The target is an endonuclease domain-containing protein from a Saprospiraceae bacterium.

Target sequence: MEEEKPNMHRNASGQIFRNAIELRKNLTKAEEKIWQEILYKRPLGYKFRFQHPFFIYILDFYCHKLRLAIEIDGSIHDEPDQKIYDVERDNLLMEEGLKVIRIRNESVLLHFDDVQDLIIKVIKERELEII

Starting minibinder sequence: MMTRRERRRARLERRLANARQNVRILRMLIAHGRRQGARGSRSERQQLELDKMFLIDYQAEARSLVRQLRELAQ

Here is the predicted structure of the unmutated complex.
Amino acid sequence: MEEEKPNMHRNASGQIFRNAIELRKNLTKAEEKIWQEILYKRPLGYKFRFQHPFFIYILDFYCHKLRLAIEIDGSIHDEPDQKIYDVERDNLLMEEGLKVIRIRNESVLLHFDDVQDLIIKVIKERELEII
Amino acid sequence: MMTRRERRRARLERRLANARQNVRILRMLIAHGRRQGARGSRSERQQLELDKMFLIDYQAEARSLVRQLRELAQ
């Protein structure tokens, strides 16, 4: 049995760490708005974190008690490869017991009240699913 | 084809590996956040405190999974 592989696997782990730091320095306007105005305020009593490491992925927002991830999708012109990656990522996360909700970046910026209502609804629905 | 017991063991092993990887990364993120101190953004300072709580949770998860794997082997 091999402990941590020399340097190459250290670099993979170090890359995830560096990626998380960079993302936390460079929150988008939408991510900052959702964090400060909704998720940091512990909606319905639930604690969320942003840029949460999970396996080889970094989740935009995550509540461990609910096993609920909220992802803010980028531009309105998603690349086809990005969509395939997102589906494969979501399938793996769901296999591990996580629910993933994707919200478009422009919805946060242009329809924020609707996004807030959606997040509250999703939390309530997830509470019932976890029971 | 795997048996029901073999599938459960594989699932528990995957979850344990995930928990251990998250512990490793969270420790690095907490160390970084402590070095930043008050110079971090408000969101980064908020995140440091939550990282500490999540570290505790994943450490507990890893301990629980080790116990479950031990019990399954018996």
């Amino acid at each position: 049995m091999e402990e941590e592989k020399p340097n190459m696997h250290r670099n993979a782990s170090g890359q995830i760490f560096r990626n998380a730091i960079e993302l936390r320095k460079n929150l988008t306007k939408a991510e900052e708005k959702i964090w400060q105005e909704i998720l940091y305020k512990r909606p319905l009593g639930y604690k969320f974190r942003f840029q949460h490491p999970f396996f080889i992925y970094i989740l935009d927002f995550y509540c461990h008690k609910l096993r609920l991830a909220i992802e803010i999708d980028g531009s309105i012109h998603d690349e086809p490869d990005q969509k395939i990656y997102d589906v494969e990522r979501d399938n793996l996360l769901m296999e591990e017991g996580l629910k993933v909700i994707r919200i478009r970046n422009e919805s946060v910026l242009l329809h924020f009240d609707d996004v807030q209502d959606l997040i509250i609804k999703v939390i309530k629905e997830r509470e019932l699913e976890i029971i | 084809m795997m048996t029901r017991r073999e599938r459960r063991r594989a699932r528990l092993e995957r979850r344990l590996a995930n928990a251990r990887q998250n512990v490793r990364i969270l420790r690095m993120l907490i160390a970084h956040g402590r070095r930043q101190g008050a110079r971090g953004s408000r969101s980064e300072r908020q995140q440091l405190e939550l990282d500490k709580m999540f570290l505790i949770d994943y450490q507990a998860e890893a301990r629980s999974l080790v116990r479950q794997l031990r019990e399954l082997a018996q």

All structures and binding outcomes described here came from computational prediction, and none was measured.

The first mutant combined H32I and S43K. On the binder's first helix, H32 had rested against target F17 and I21; on its second, S43 had hydrogen-bonded to target E32 and Q36 beside F50. The mutant ranked worse than the starting design. It could not be placed reliably on the target, so the contacts offered no explanation.

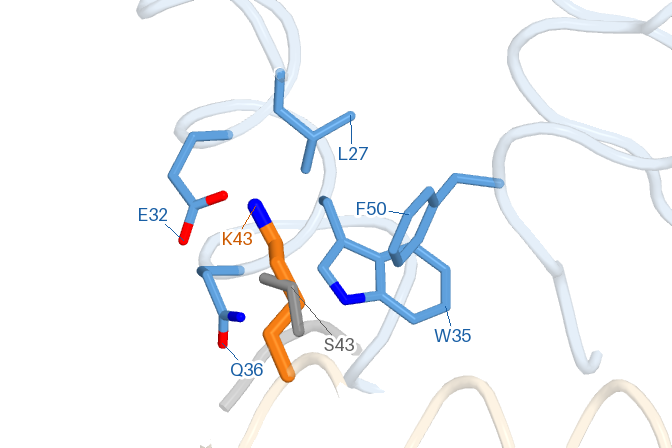
S43K, laid onto the earlier design's pose near target E32, Q36 and F50, with the old side chain gray, the new one orange and target residues blue. In every panel, a dashed line is a polar contact in that particular model; the text follows the consensus of the predictions, so the two can differ.

L50I and L65Y were tried on the second helix, where L50 lay against target W35 and L65 had no lasting contact. The modelled interface improved, and this became the parent sequence. I50 reached both W35 and Y40 of the target, suggesting that a branched hydrophobic residue suited this aromatic patch, while Y65 stayed off the interface. The binder also shifted, its first helix leaving target E96 and F55 for E4, N7 and H9, so the gain could not be assigned to one contact.

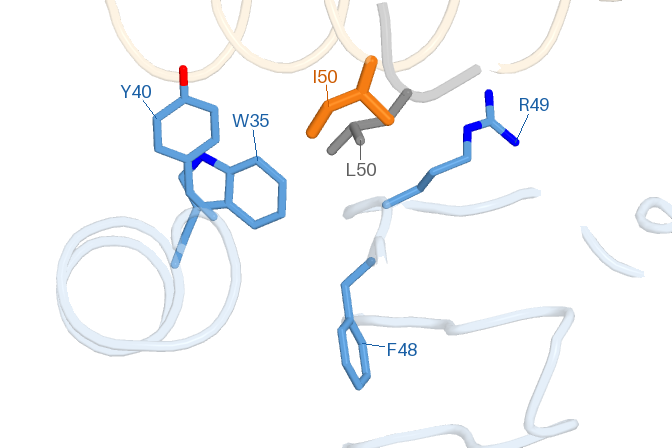
L50I beside target W35 and Y40.

M53E replaced a binder methionine that lay against target R42 and K47. The predicted effect was strongly positive, and the substitution was carried forward. The glutamate formed salt bridges with both residues, probably succeeding because it supplied the countercharge that methionine lacked.

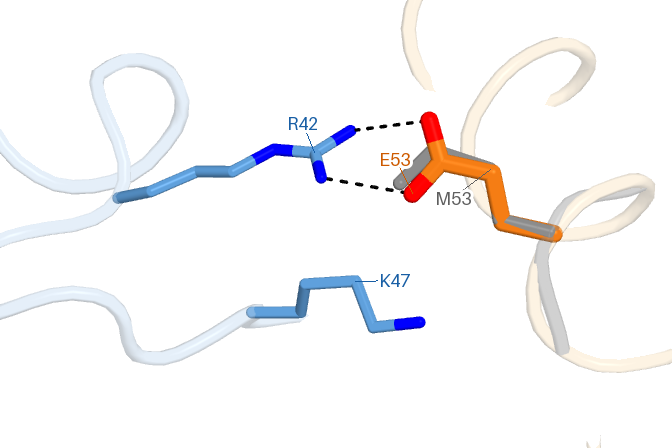
M53E with target R42 and K47.

The next mutant carried R42Q and F54K. Binder R42 had touched target Q36, and binder F54 had packed against target M8, K47 and R49. The pair was predicted to weaken binding greatly. Q42 made no stable contact, K54 sat near the like charge of target R24, and the first helix moved back toward target E96. An added positive charge was plausibly a poor match for this basic surface.

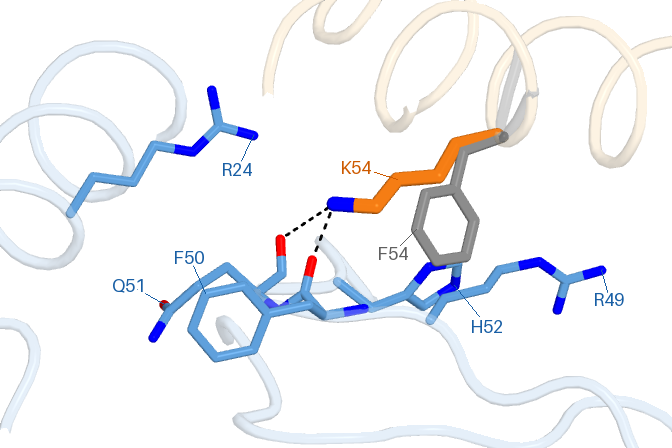
F54K near target R24 and R49, with the old binder laid onto the new pose.

F54L and Y58W changed the binder's neighboring aromatics, both of which touched target M8, with F54 also lying along K47 and R49. The modelled interface deteriorated sharply. In a shifted pose, L54 met target R49 and H52, and W58 met target H52, F54 and H64. Both found partners, so the loss may have reflected shape, with one side chain shrinking and the other growing.

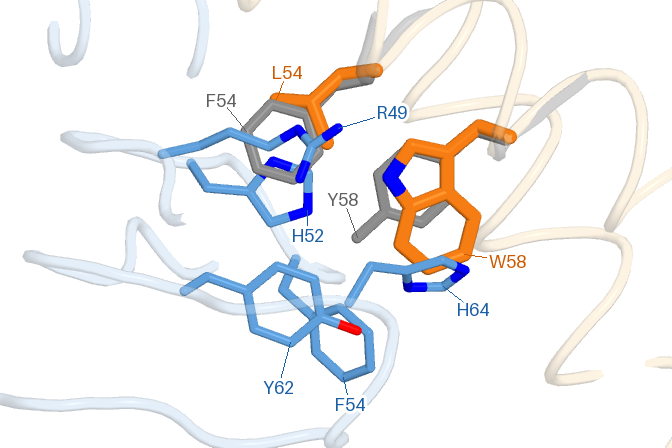
F54L and Y58W near target R49, H52 and H64, with the old binder laid onto the new pose.

Q47S and D51N altered the middle of the second helix. Q47 had lain against target R49 and F50 and hydrogen-bonded to the F50 backbone, while D51 had a salt bridge to R49. This mutant was expected to be a much weaker binder. The pose moved, S47 only grazed target R24, and N51 held R49 by a hydrogen bond alone. Lost reach and lost charge were both likely costs.

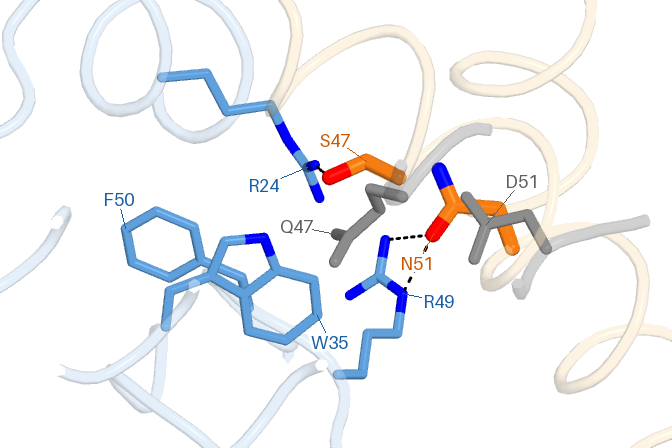
Q47S and D51N with target R24, R49 and F50.

H32W came with Q46M. In the parent sequence, H32 touched target I21, and Q46 hydrogen-bonded to target W35 and Q36 while resting on Y40. The mutant ranked far worse. W32 reached target I21 and K25, and M46 kept the glutamine's neighbors without its hydrogen bonds. Binder S43 also lost its bond to target E32, suggesting that extra nonpolar contact did not make up for a disrupted polar network.

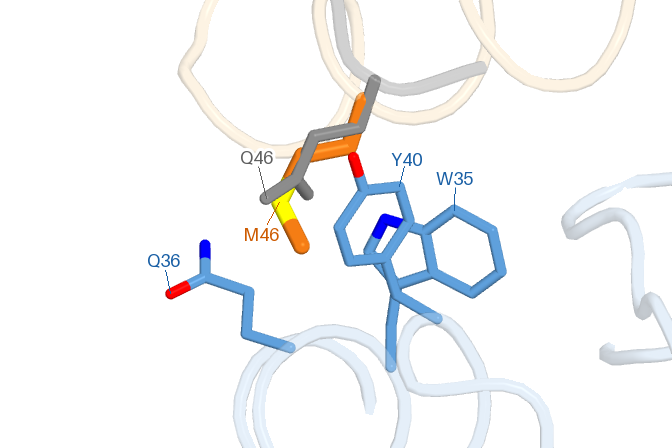
Q46M against target W35, Q36 and Y40.

S43R and Q47T replaced the serine bonded to target E32 and Q36 and the glutamine bonded to the target F50 backbone. The predicted effect was strongly negative. R43 gained a salt bridge to target E32 and a bond to the R24 backbone, but T47 merely leaned on R24, and the binder shifted. As with serine, a short residue at 47 apparently could not reach the F50 backbone, though the bulky arginine may also have contributed.

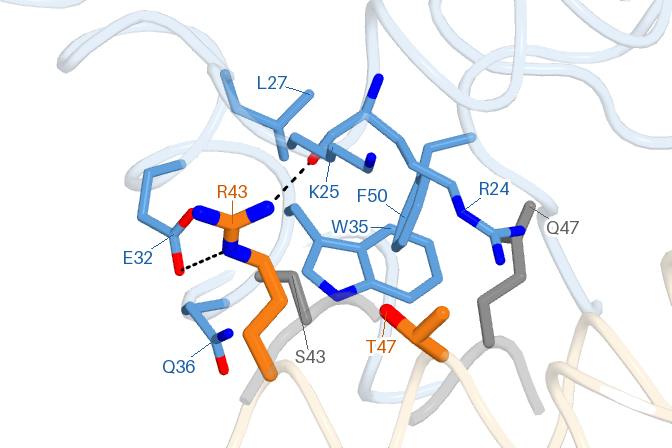
S43R and Q47T among target R24, E32 and F50.

L26A and E53R removed a first-helix leucine that touched target M8 and the glutamate paired with target R42 and K47. The modelled interface deteriorated. A26 lost touch with the target, R53 sat close to the positive K47, and the pose changed. Replacing attraction with repulsion was a likely cause, although the two substitutions were not separated.

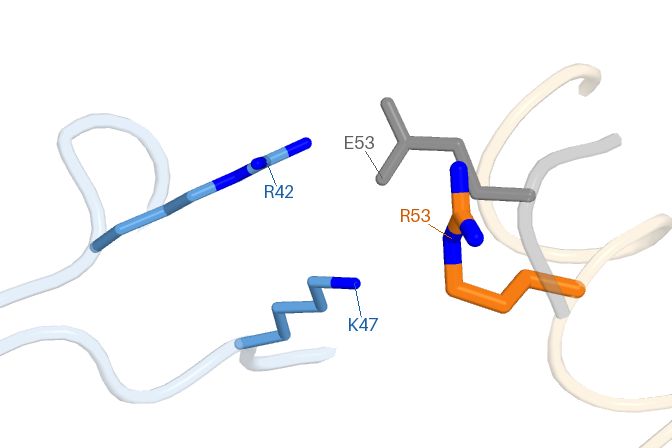
E53R with target R42 and K47.

I25R and Q46K were tested together. I25 had packed against target H9 and F17, and Q46 had bonded to target W35 and Q36. Binding was predicted to weaken substantially. R25 retained only F17, while K46 kept target Q36 and Y40 but lost the bond to W35. Methionine had lost that bond too, hinting that glutamine's amide mattered here.

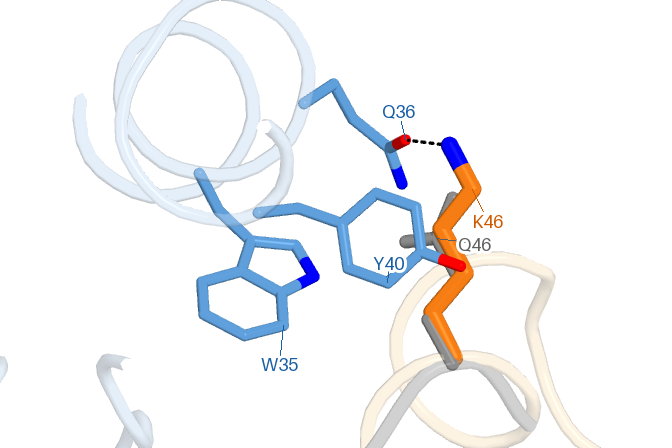
Q46K beside target W35, Q36 and Y40.

F54W, on its own, enlarged the binder ring that lay against target M8, K47 and R49. It ranked worse than the parent sequence. Tryptophan kept those partners and added target H64, so the contacts did not readily explain the decline. Together with the leucine and lysine mutants, it suggested that the site preferred a ring of phenylalanine's size.

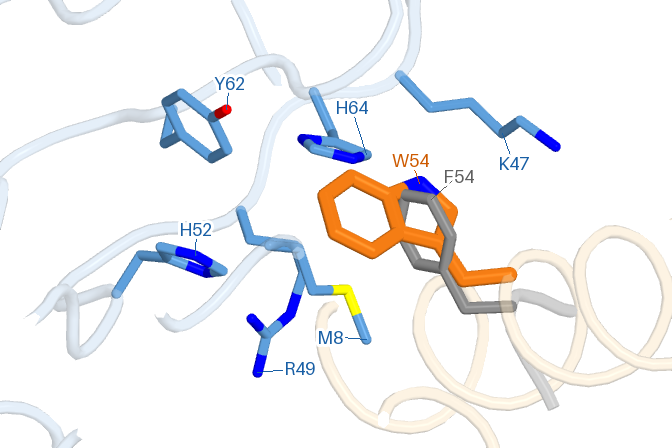
F54W among target M8, K47, R49 and H64.

N18H, L29A and L48H formed the next mutant. N18 had touched target N7, L29 had rested on target F17 and I21, and L48 had no regular partner. The predicted effect was positive, making this the new parent sequence. H18 brushed target F54, F55 and E96, A29 kept F17, and H48 remained out of contact. The pose shifted, bringing binder I25 onto target S13 and P53 and binder R14 back to target E96. The smaller alanine may have let the first helix settle, but no substitution was isolated.

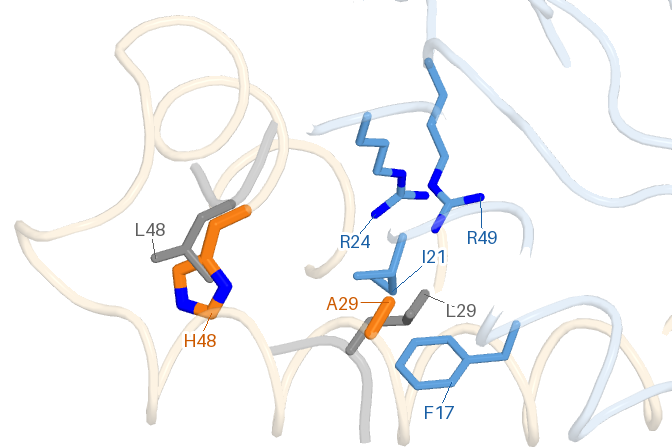
L29A and L48H with target F17, I21, R24 and R49.

N22Q and E61D lengthened one side chain and shortened another. N22 had hydrogen-bonded to target H52, while E61 had a hydrogen bond to target H64 and a salt bridge to R67. The pair was predicted to strengthen binding, and both were kept. Q22 now bonded to the target P53 backbone, and D61 preserved the glutamate's interactions. Either the new backbone bond or a shorter, less flexible acid could have helped.

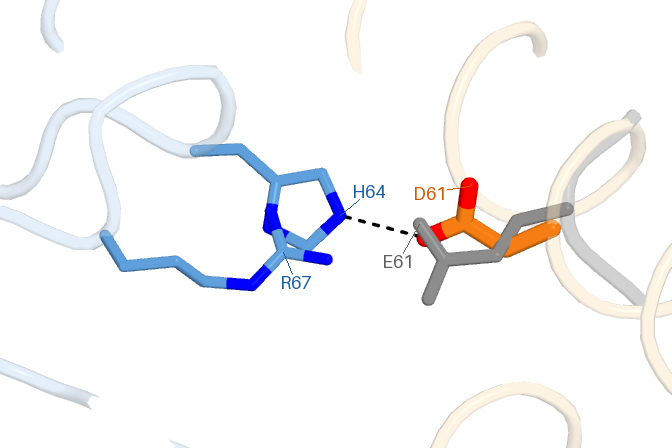
E61D with target H64 and R67.

S43N changed only the serine that bonded to target E32 and Q36 beside F50. The ranking was essentially unchanged, and the parent sequence stayed. N43 kept Q36 and F50 and traded the E32 bond for contact with target L27 and W35, perhaps an even exchange.

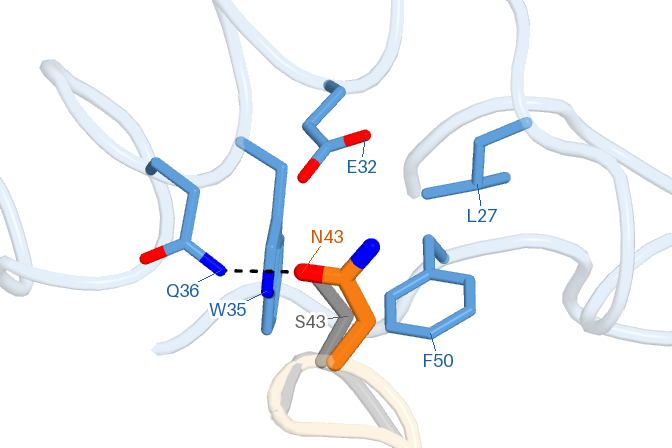
N at binder position 43 (S43N) among target L27, E32, W35, Q36 and F50.

A29S, E44D and Y58D were then combined. A29 touched target F17, E44 only skimmed target R24, K25 and F50, and Y58 both packed against and hydrogen-bonded to target H52 and H64. The mutant ranked much worse. S29 added bonds to target R24 and R49 and D44 stayed peripheral, but D58 scarcely reached H64. Losing the tyrosine's ring and hydroxyl seemed the likeliest cause.

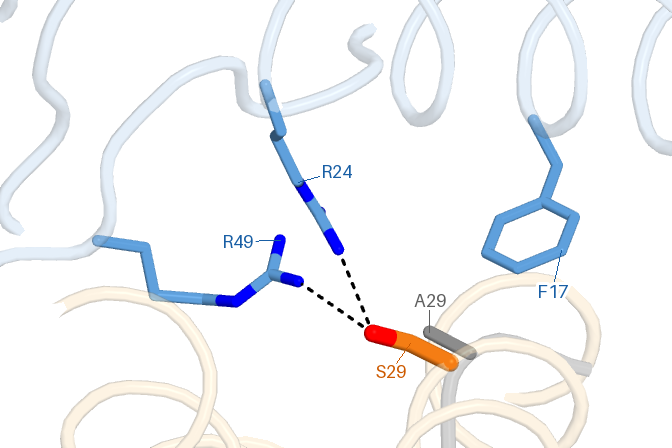
A29S near target F17, R24 and R49.

Q21E and E53V replaced a glutamine in faint contact with target S13 and F55 and the glutamate bridging target R42 and K47. A much weaker binder was expected from the prediction. No dependable pose emerged, though valine could not have supplied the lost salt bridges.

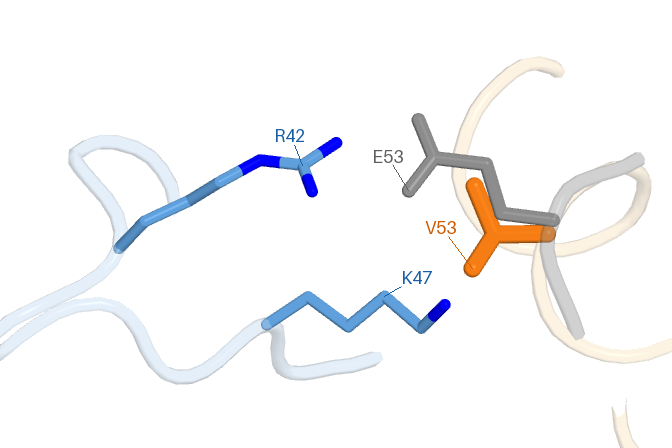
E53V, laid onto the earlier design's pose, with target R42 and K47.

E53Y and D61S substituted the acid paired with target R42 and K47 and the one paired with target H64 and R67. The predicted effect was heavily negative. The binder's placement was again uncertain, plausibly because it had lost countercharges for both basic sites.

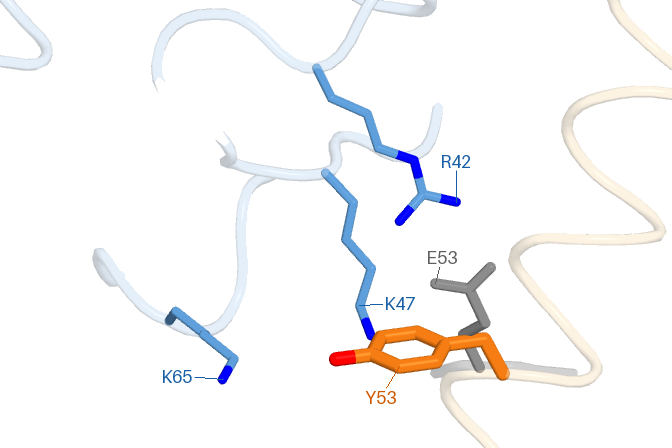
E53Y, laid onto the earlier design's pose, near target R42, K47 and K65.

Q21R, A29L and E53M changed the lightly engaged Q21, the alanine on target F17, and the glutamate at target R42 and K47. The modelled interface deteriorated markedly. R21 bonded to the target F55 backbone and L29 reached target F17 and R24, but M53 lay against R42 and K47 without salt bridges. Given the isolated M53E result, that reversal probably accounted for much of the loss.

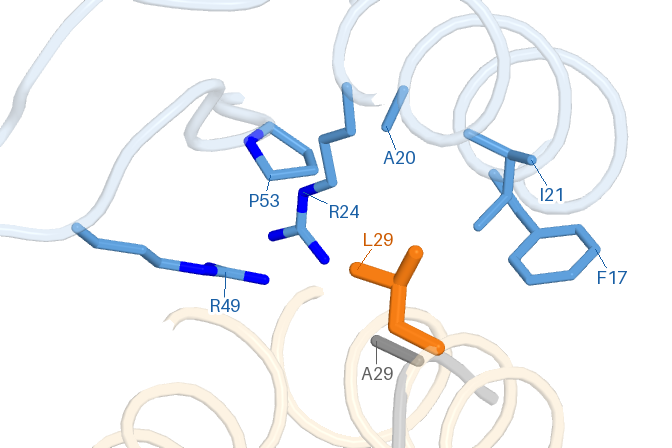
A29L among target F17, I21, R24 and P53.

The best design was the parent sequence established by N22Q and E61D, which also carried N18H, L29A, L48H, L50I, M53E and L65Y. It ranked far better than the start, and its interface was predicted with confidence.

Final sequence: MMTRRERRRARLERRLAHARQQVRILRMAIAHGRRQGARGSRSERQQHEIDKEFLIDYQADARSYVRQLRELAQ

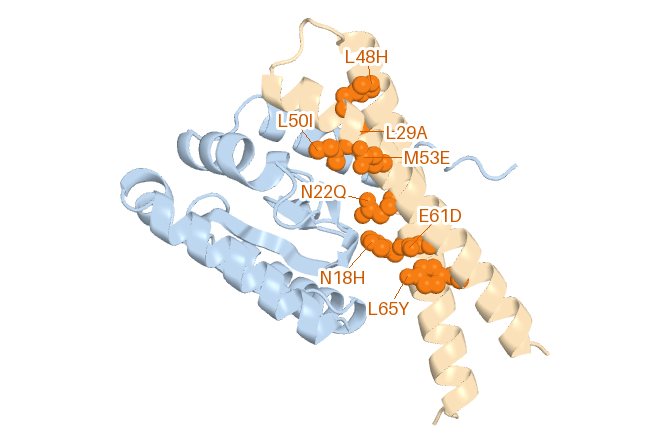
The final complex, with the target pale blue, the binder pale orange and side chains that differ from the start as orange spheres.

Overall, the predictions favored a second helix that presented acids to the target's basic residues. Glutamate at binder position 53, facing target R42 and K47, had the clearest support. Aspartates at 51, 57 and 61 paired with target R24 and R49, K47, and R67 respectively, although 57 was never varied. Between them, the preferred residues were phenylalanine at 54, against target K47, R49, H52 and Y62, and tyrosine at 58, against target H52 and H64. Toward target W35, Q36, Y40 and F50, the models favored serine or asparagine at 43, glutamines at 46 and 47 for hydrogen bonding, and isoleucine at 50.

On the first helix, the best design covered target S13, F17, I21 and P53 with I25, M28, A29 and H32, while H18 met target F54 and F55 and Q22 bonded to the P53 backbone. The predictions argued against losing the acid at 53, resizing the aromatics at 54 and 58, shortening 47, or placing positive residues at 25, 43, 46 or 54, though most of that evidence came from combined substitutions.